The target was ADP-ribosyl cyclase/cyclic ADP-ribose hydrolase from Vitis vinifera, possibly a single domain of the protein.

Target sequence: MASSTQKPSSSSSTLIRKYNFDVFLSFRDDQLERGEEIKSKLLKTIEESRISIVVFSKDYAQSKWCLDELTKIMECREEMEQTVFPVFYHVDPSDVRKQARSFGEAFSIHERKVDEKKVQRWKDSMTKASDLSGFHVNDG

Starting minibinder sequence: QSEAEAKRELAEKFKERYEKLMKDHKNLSELVEILARALYKYAVKIVEKSGDRELGEALMGVLERMVEEEVKKQ

Predicted starting complex, target first:
């Protein structure tokens, strides 16, 4: 066993953790759009977070910023082995996976205005995220 | 008057729930402790900043279920 009051004597004490914390929460917040355009800081925070929690609500995919965050979160999971926990907030995970219902409505709008390759990256990220073990918050 | 007071009261109830949960369950993994604390912090922030009580309560529910599932594995 490791000695006394500190972490064990494992090699992890010699590694520089790239994570400054913590948990990043990605969710649809209508008030965020009213004066904050600090996207580069949010993407850096995602890179520096050990864990990301993604709250999929009916309106999540309406926000291009949320979709950009999600894509970055999934890239970090794949490239840096960071952990991701989806929360399905009053939505069916299959609708996220298939971009159905409210998600489909949001993407039909994006497909008219946003580059096709970028939209496909957003969709792929949603599908990958919906396949992860997560938490369901149902209507009751 | 008090929507601001109601927000603070709900945040205080979240704090009491979180503190009791962590006091009652001392053998949680470091990961679960980190996640529980983060979910609690976000739940309070959401209620205080936006007043979205349903989302705040949902995050509290997620952390409580996560701790309960960890305890069942023991």
């Amino acid at each position: 066993m490791a000695s006394s009051t500190q972490k064990p004597s494992s090699s992890s004490s010699t590694l520089i953790r790239k994570y400054n914390f913590d948990v990043f929460l990605s969710f649809r917040d209508d008030q965020l759009e009213r004066g904050e355009e600090i996207k580069s800081k949010l993407l850096k925070t995602i890179e520096e977070s050990r864990i990301s929690i993604v709250v999929f609500s009916k309106d999540y995919a309406q926000s291009k910023w949320c979709l950009d965050e999600l894509t970055k979160i999934m890239e970090c999971r794949e490239e840096m082995e960071q952990t991701v926990f989806p929360v399905f907030y009053h939505v069916d995970p299959s609708d996220v996976r298939k971009q159905a219902r409210s998600f489909g409505e949001a993407f039909s709008i994006h497909e008219r205005k946003v580059d096709e390759k970028k939209v496909q990256r957003w969709k792929d990220s949603m599908t990958k995220a919906s396949d992860l073990s997560g938490f369901h918050v149902n209507d009751g | 008057q008090s929507e601001a007071e109601a927000k603070r009261e709900l945040a205080e109830k979240f704090k009491e729930r979180y503190e009791k949960l962590m006091k009652d369950h001392k053998n949680l993994s470091e990961l679960v402790e980190i996640l529980a604390r983060a979910l609690y912090k976000y739940a309070v922030k959401i209620v205080e900043k936006s007043g979205d009580r349903e989302l705040g309560e949902a995050l509290m529910g997620v952390l409580e279920r996560m701790v309960e599932e960890e305890v069942k594995k023991q």

All structures were modeled, so every effect on binding should be read as a prediction and not a measurement.

The first variant combined L31→E and K45→E in binder helix 2, and predicted binding was greatly improved. The starting design could not be placed reliably on the target, whereas this one docked with E31 just reaching target I51 and T83. E45 made no consistent contact. The pair made the binder more acidic, but neither change could be credited alone. This variant became the template, the design on which further changes were made.

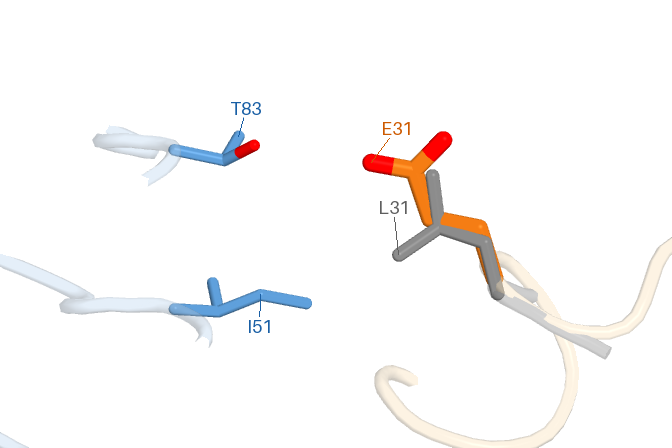
L31→E near target I51 and T83, with the old side chain in gray, the new one in orange and target residues in blue. Throughout, dashed lines are the polar contacts of just the one model drawn; the description keeps to bonds found in a majority of the models.

A38→L in helix 2, together with E54→D in helix 3, was predicted to diminish binding sharply. In the template, A38 lay against target V23, while E54 hydrogen-bonded to target H90 and sat near the like charge of target D139. The variant had no dependable binding mode. Leucine may have crowded V23, or the shorter aspartate may have fallen short of H90.

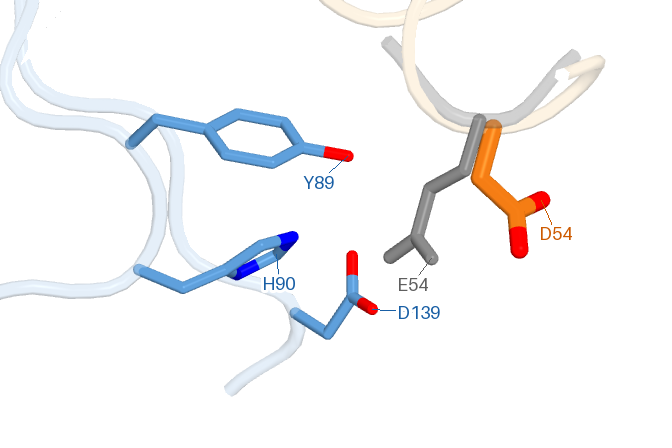
E54→D with target Y89, H90 and D139, the variant overlaid on the earlier design's pose.

With K49→R in helix 2, the design was expected to be a stronger binder. The lysine had no lasting partner on the target, but the arginine formed a salt bridge with target D29, probably helped by its longer reach and broad guanidinium group. Binder R37 meanwhile lost its salt bridge to target D22. R49 was carried into the template.

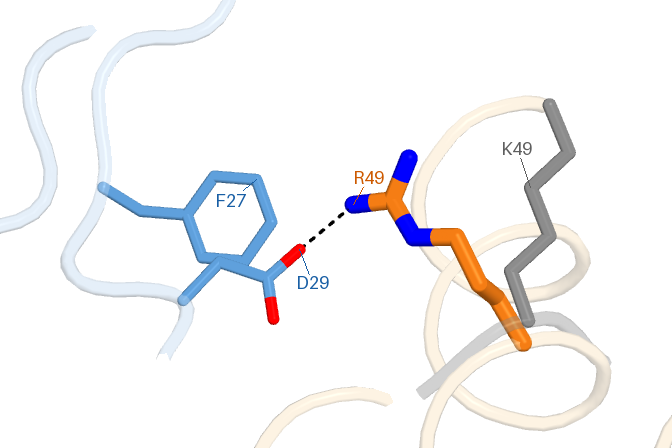
K49→R with target F27 and D29.

The next variant, I34→N in helix 2 with M66→I in helix 3, was predicted to bind far more weakly. Binder I34 had rested against target D22 and binder M66 against target F135, and after the changes no reliable complex emerged. Either the polar asparagine or the shorter, branched isoleucine could have disrupted this packing.

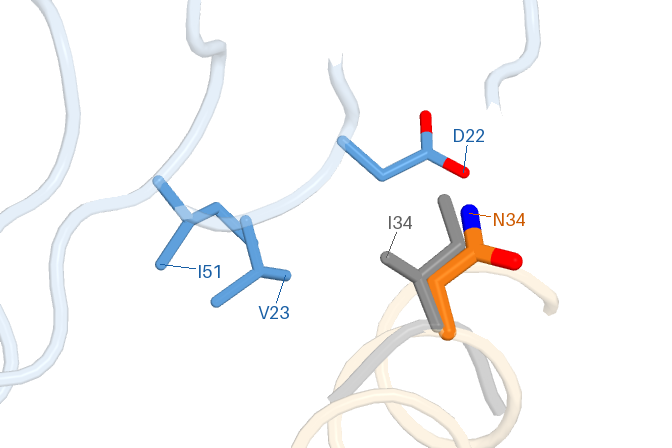
I34→N with target D22, V23 and I51, the variant overlaid on the earlier design's pose.

S50→N, in helix 2, greatly reduced predicted binding. The serine had only grazed target Q31. The asparagine hydrogen-bonded to target D29, and binder L35 gained contact with target F85. These added contacts did not explain the decline.

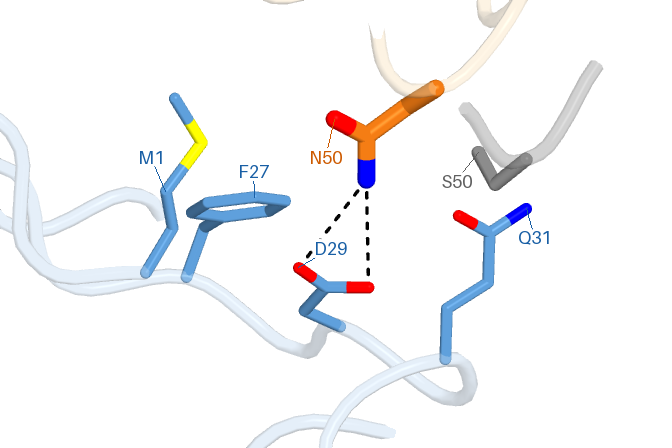
S50→N with target M1, F27, D29 and Q31.

Predicted binding was reduced by M66→V. Valine still met target F135, as methionine had, and binder L35 again reached target F85. The long, flexible methionine may have covered the aromatic ring better than a short, β-branched residue, which is also less suited to a helix.

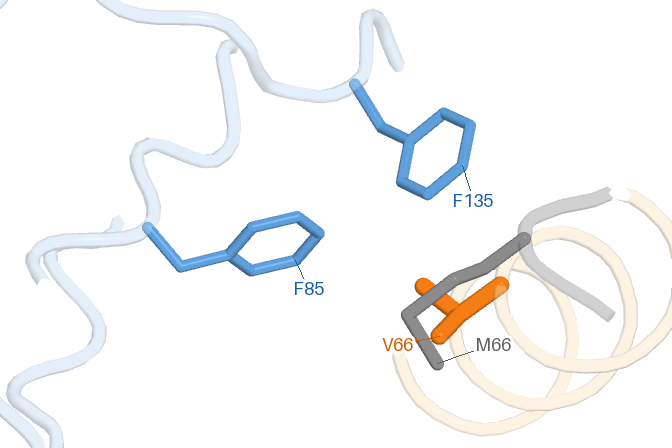
M66→V with target F85 and F135.

A variant carrying L35→F in helix 2 was expected to be a much weaker binder. Phenylalanine kept the leucine's contacts with target I51 and I53 and extended to target F85. Elsewhere, binder R37 paired with target D22 and binder Y42 hydrogen-bonded to the backbone of target L25, while binder E54 came near the like charge of target D139. That repulsion, or a poor fit of the rigid ring against the target's strands, may have outweighed the gains.

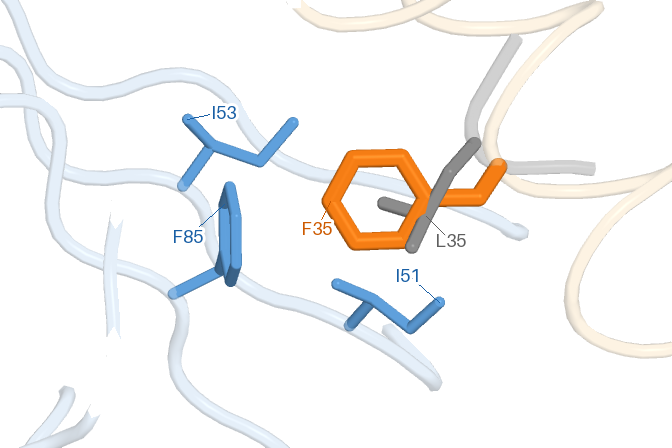
L35→F with target I51, I53 and F85.

R49→V was predicted to diminish binding. The salt bridge to target D29 disappeared, and the short, uncharged valine found no regular contact in its place. Taken with the earlier lysine result, this suggested that the benefit at position 49 came from reaching that aspartate.

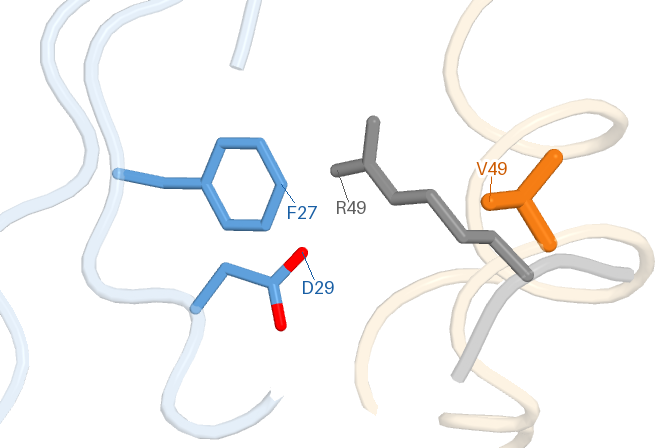
R49→V with target F27 and D29.

When S50→H was combined with V62→I in helix 3, predicted binding was essentially unchanged. Unlike the serine, H50 lay against target F27 and D29, hydrogen-bonded to D29, and used its backbone to hydrogen-bond to target Q31. Binder V62 had contacted target F85 and F135, whereas I62 contacted target V87, F135 and V137. Binder Y42 gained a hydrogen bond to the backbone of target L25, and binder E69 lost contact with F135. The changes may each have been neutral or may have offset one another, and neither was kept.

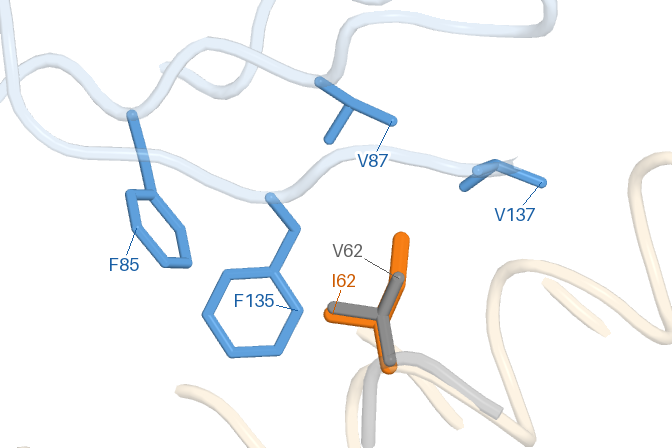
V62→I with target F85, V87, F135 and V137.

The E31→H variant was predicted to bind more weakly. Histidine sat more fully against target I51 than glutamate had, but the light contact with target T83 was gone. Binder R37 regained its salt bridge to target D22. The contacts gave no clear reason for the result, although glutamate's charge or its reach toward T83 may have mattered.

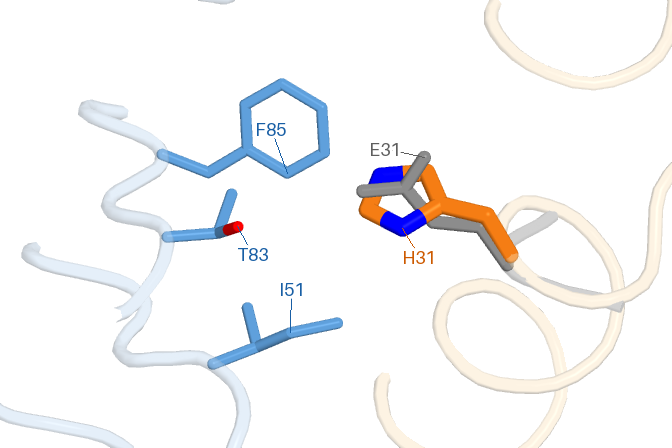
E31→H with target I51, T83 and F85.

Y42→I, in helix 2, was predicted to diminish binding severely. The tyrosine had both leaned on target L25 and hydrogen-bonded to the backbone of target V23. Isoleucine touched both residues, but its side chain could not form a hydrogen bond. Binder L35 gained contact with target F85, binder I46 with target L25, and binder K41 formed a salt bridge with target D22, while binder I34 lost contact with D22. The size of the decline suggested that the tyrosine anchored the helix to this strand in a way that nonpolar contact could not replace.

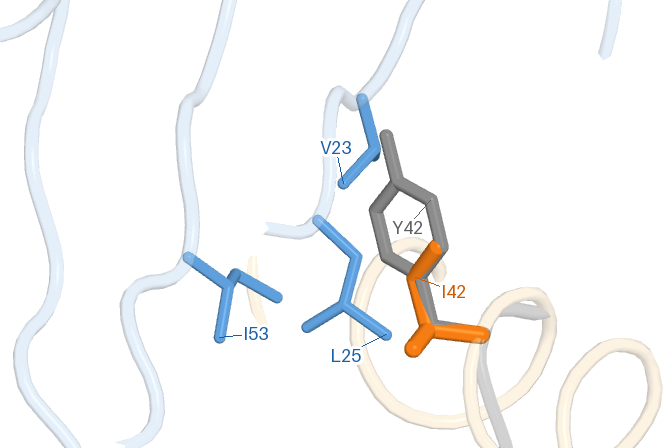
Y42→I with target V23, L25 and I53, the old binder overlaid on the new pose.

A38→G was predicted to boost binding substantially. Without the alanine's methyl group, position 38 only brushed target V23, but its neighbors on the binder engaged more fully: I34 reached target I51, L35 reached target F85, and R37 formed the salt bridge with target D22. Glycine usually destabilizes a helix, but here it may have let helix 2 settle closer to the target's strands. The G38 variant became the template.

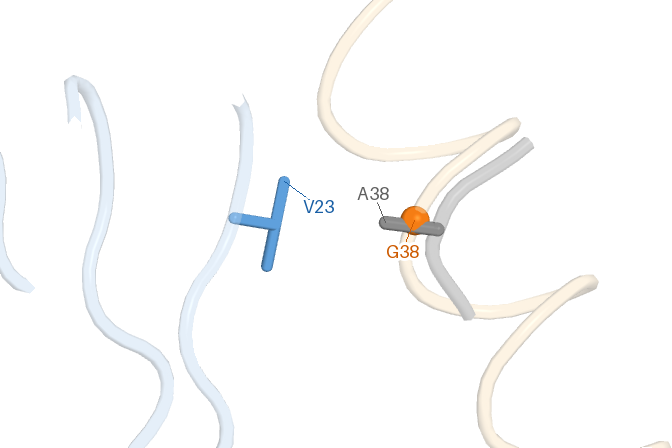
A38→G with target V23.

S50→N was tested again on the G38 template, and predicted binding was about the same as that template's. The serine had no persistent contact here, while the asparagine touched target F27 and hydrogen-bonded to target D29. The salt bridge from binder R49 to D29, absent in the model of this template, also returned. Compared with the earlier test, this indicated that the effect of N50 depended on the rest of the design. S50 was retained.

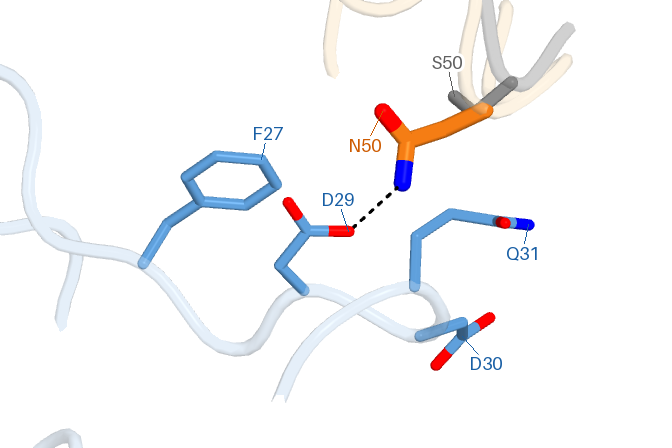
S50→N with target F27, D29, D30 and Q31.

With V62→E, the design was expected to be a far weaker binder. Glutamate still contacted target F85 and F135, but the binder shifted on the target. Binder L55 lost contact with target F27, binder A58 with target Y89, and binder R65 lost its hydrogen bond to the backbone of target H136. A hydrogen bond from binder D52 to Y89 and the salt bridge from binder R49 to target D29 appeared. Placing a carboxylate among nonpolar side chains was probably costly enough to displace helix 3.

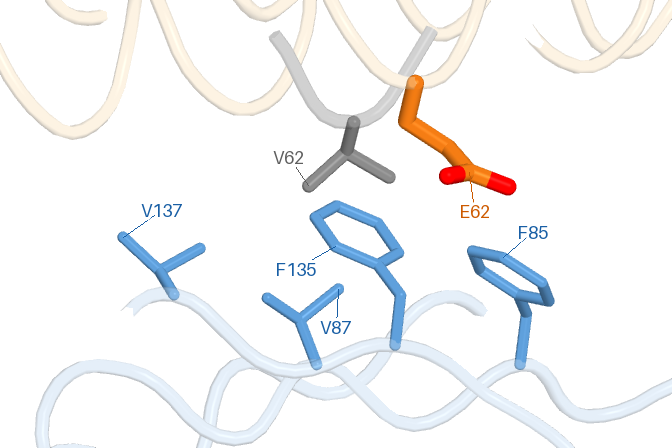
V62→E with target F85, V87, F135 and V137.

Predicted binding was also greatly reduced by V62→H. In contrast to the template, with its valine seated against target F85 and F135, this variant could not be positioned with confidence. The imidazole ring was likely too bulky and too polar for the site.

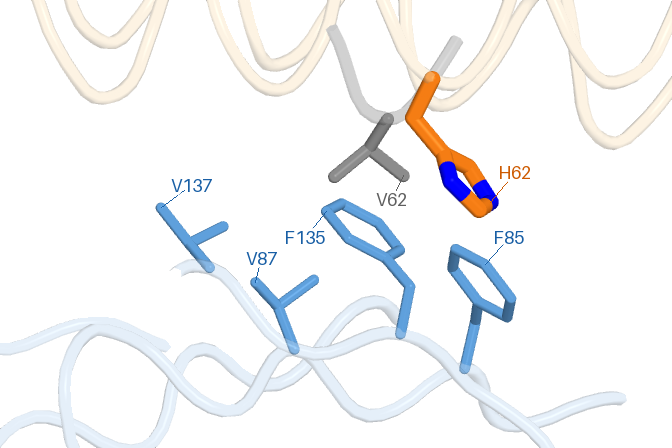
V62→H with target F85, V87, F135 and V137.

L55→M, in helix 3, left predicted binding effectively unchanged. The leucine had contacted target F27 and Y89, and its backbone had hydrogen-bonded to Y89. Methionine kept the packing against Y89 and exchanged F27 for target V55, without the hydrogen bond. The site appeared to accept either nonpolar side chain, and L55 stayed in the template.

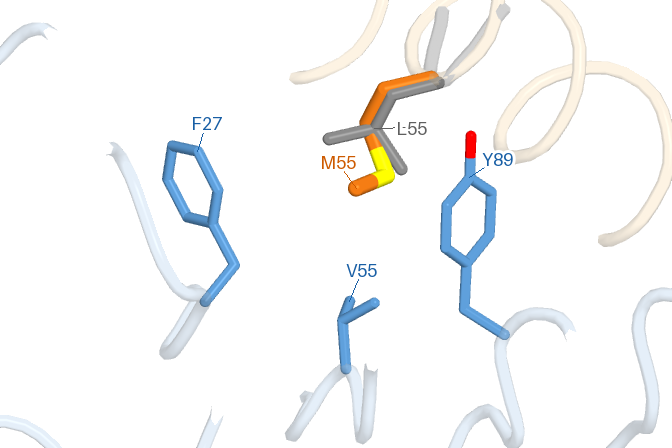
L55→M with target F27, V55 and Y89.

The variant pairing G38→W with Y42→V was predicted to bind much more weakly, and no credible complex was obtained. Tryptophan put a very large side chain where glycine had closely approached target V23. Valine removed a tyrosine that, in this template, lay along target V23, F24 and L25 and hydrogen-bonded to the backbone of V23 and L25. Earlier results made both changes plausible causes, but their effects could not be separated.

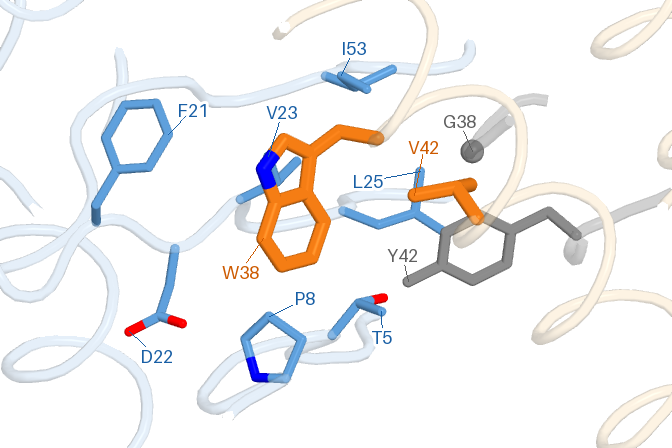
G38→W and Y42→V with target residues including F21, D22, V23, L25 and I53.

After I46→M in helix 2, predicted binding was little changed. Methionine contacted target F27 just as isoleucine had, suggesting that nonpolar cover of the ring mattered more than the exact shape of the side chain. The change was not kept.

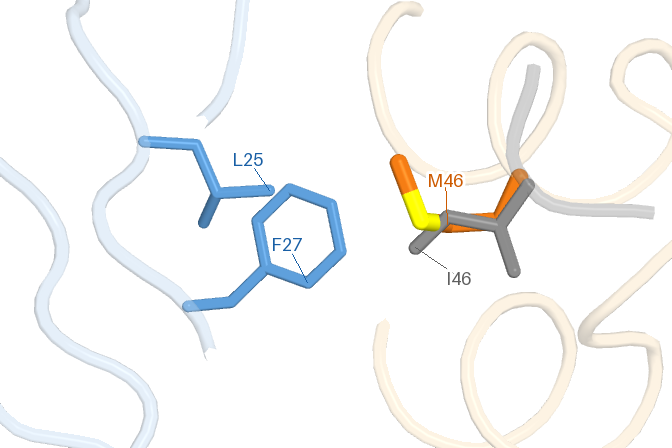
I46→M with target L25 and F27.

V62→L was predicted to diminish binding strongly. Leucine kept contact with target F135 but met target V87 instead of F85. On helix 2, binder E31 lost the hydrogen bond to target T83 that it made in this template, and binder I34 lost contact with target I51, although binder R49 paired with target D29. Since leucine is nonpolar, shape also seemed to matter at position 62. Valine and isoleucine, the only residues found there in variants that held up, both branch close to the backbone.

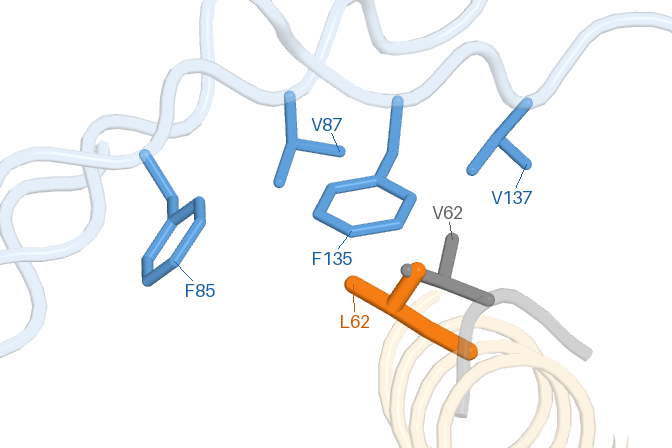
V62→L with target F85, V87, F135 and V137.

The best design overall was the G38 template, which differed from the start by L31→E, A38→G, K45→E and K49→R. It was expected to be a much stronger binder than the starting design, and its interface was modeled with confidence.

Final sequence: QSEAEAKRELAEKFKERYEKLMKDHKNLSEEVEILARGLYKYAVEIVERSGDRELGEALMGVLERMVEEEVKKQ

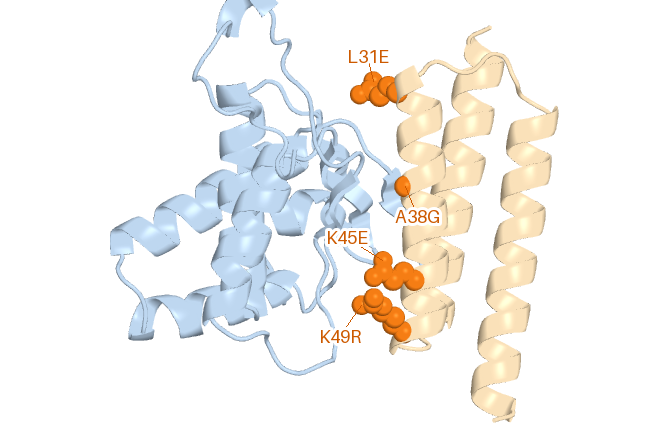
The final complex, with the target in pale blue, the binder in pale orange and the side chains that differ from the start as orange spheres.

The predictions favored two helices lying closely against the target's largely nonpolar strands. On binder helix 2, they favored glycine at position 38, opposite target V23, and tyrosine at 42, to pack along target V23 to L25 and hydrogen-bond to the backbone. Aliphatic side chains surrounded these positions, with I34 against target D22, R50 and I51, L35 against target I51, I53 and F85, and L39 against I53. On binder helix 3, they favored a compact, β-branched nonpolar residue at 62, against target F85 and F135, and methionine at 66, against F135. Binder A58 met target Y89 and V137, and binder R65 and E69 added cover over F135. Positions 46 and 55, near target F27 and Y89, accepted methionine as well as their original aliphatic residues.

Polar contacts bordered this core: binder E31 with target T83, R37 with target D22, E54 with target H90, and R65 with the backbone of target H136. Arginine was preferred at 49, although its salt bridge to target D29 was not present in the final model. The predictions disfavored phenylalanine at 35, loss of the tyrosine at 42, histidine at 31, valine at 49 or 66, and glutamate, histidine or leucine at 62. Bulk at 38 was probably also unfavorable, though it was tested only alongside other changes, and added hydrogen bonds from position 50 brought no predicted gain. Overall, a close fit appeared to matter more than additional contacts.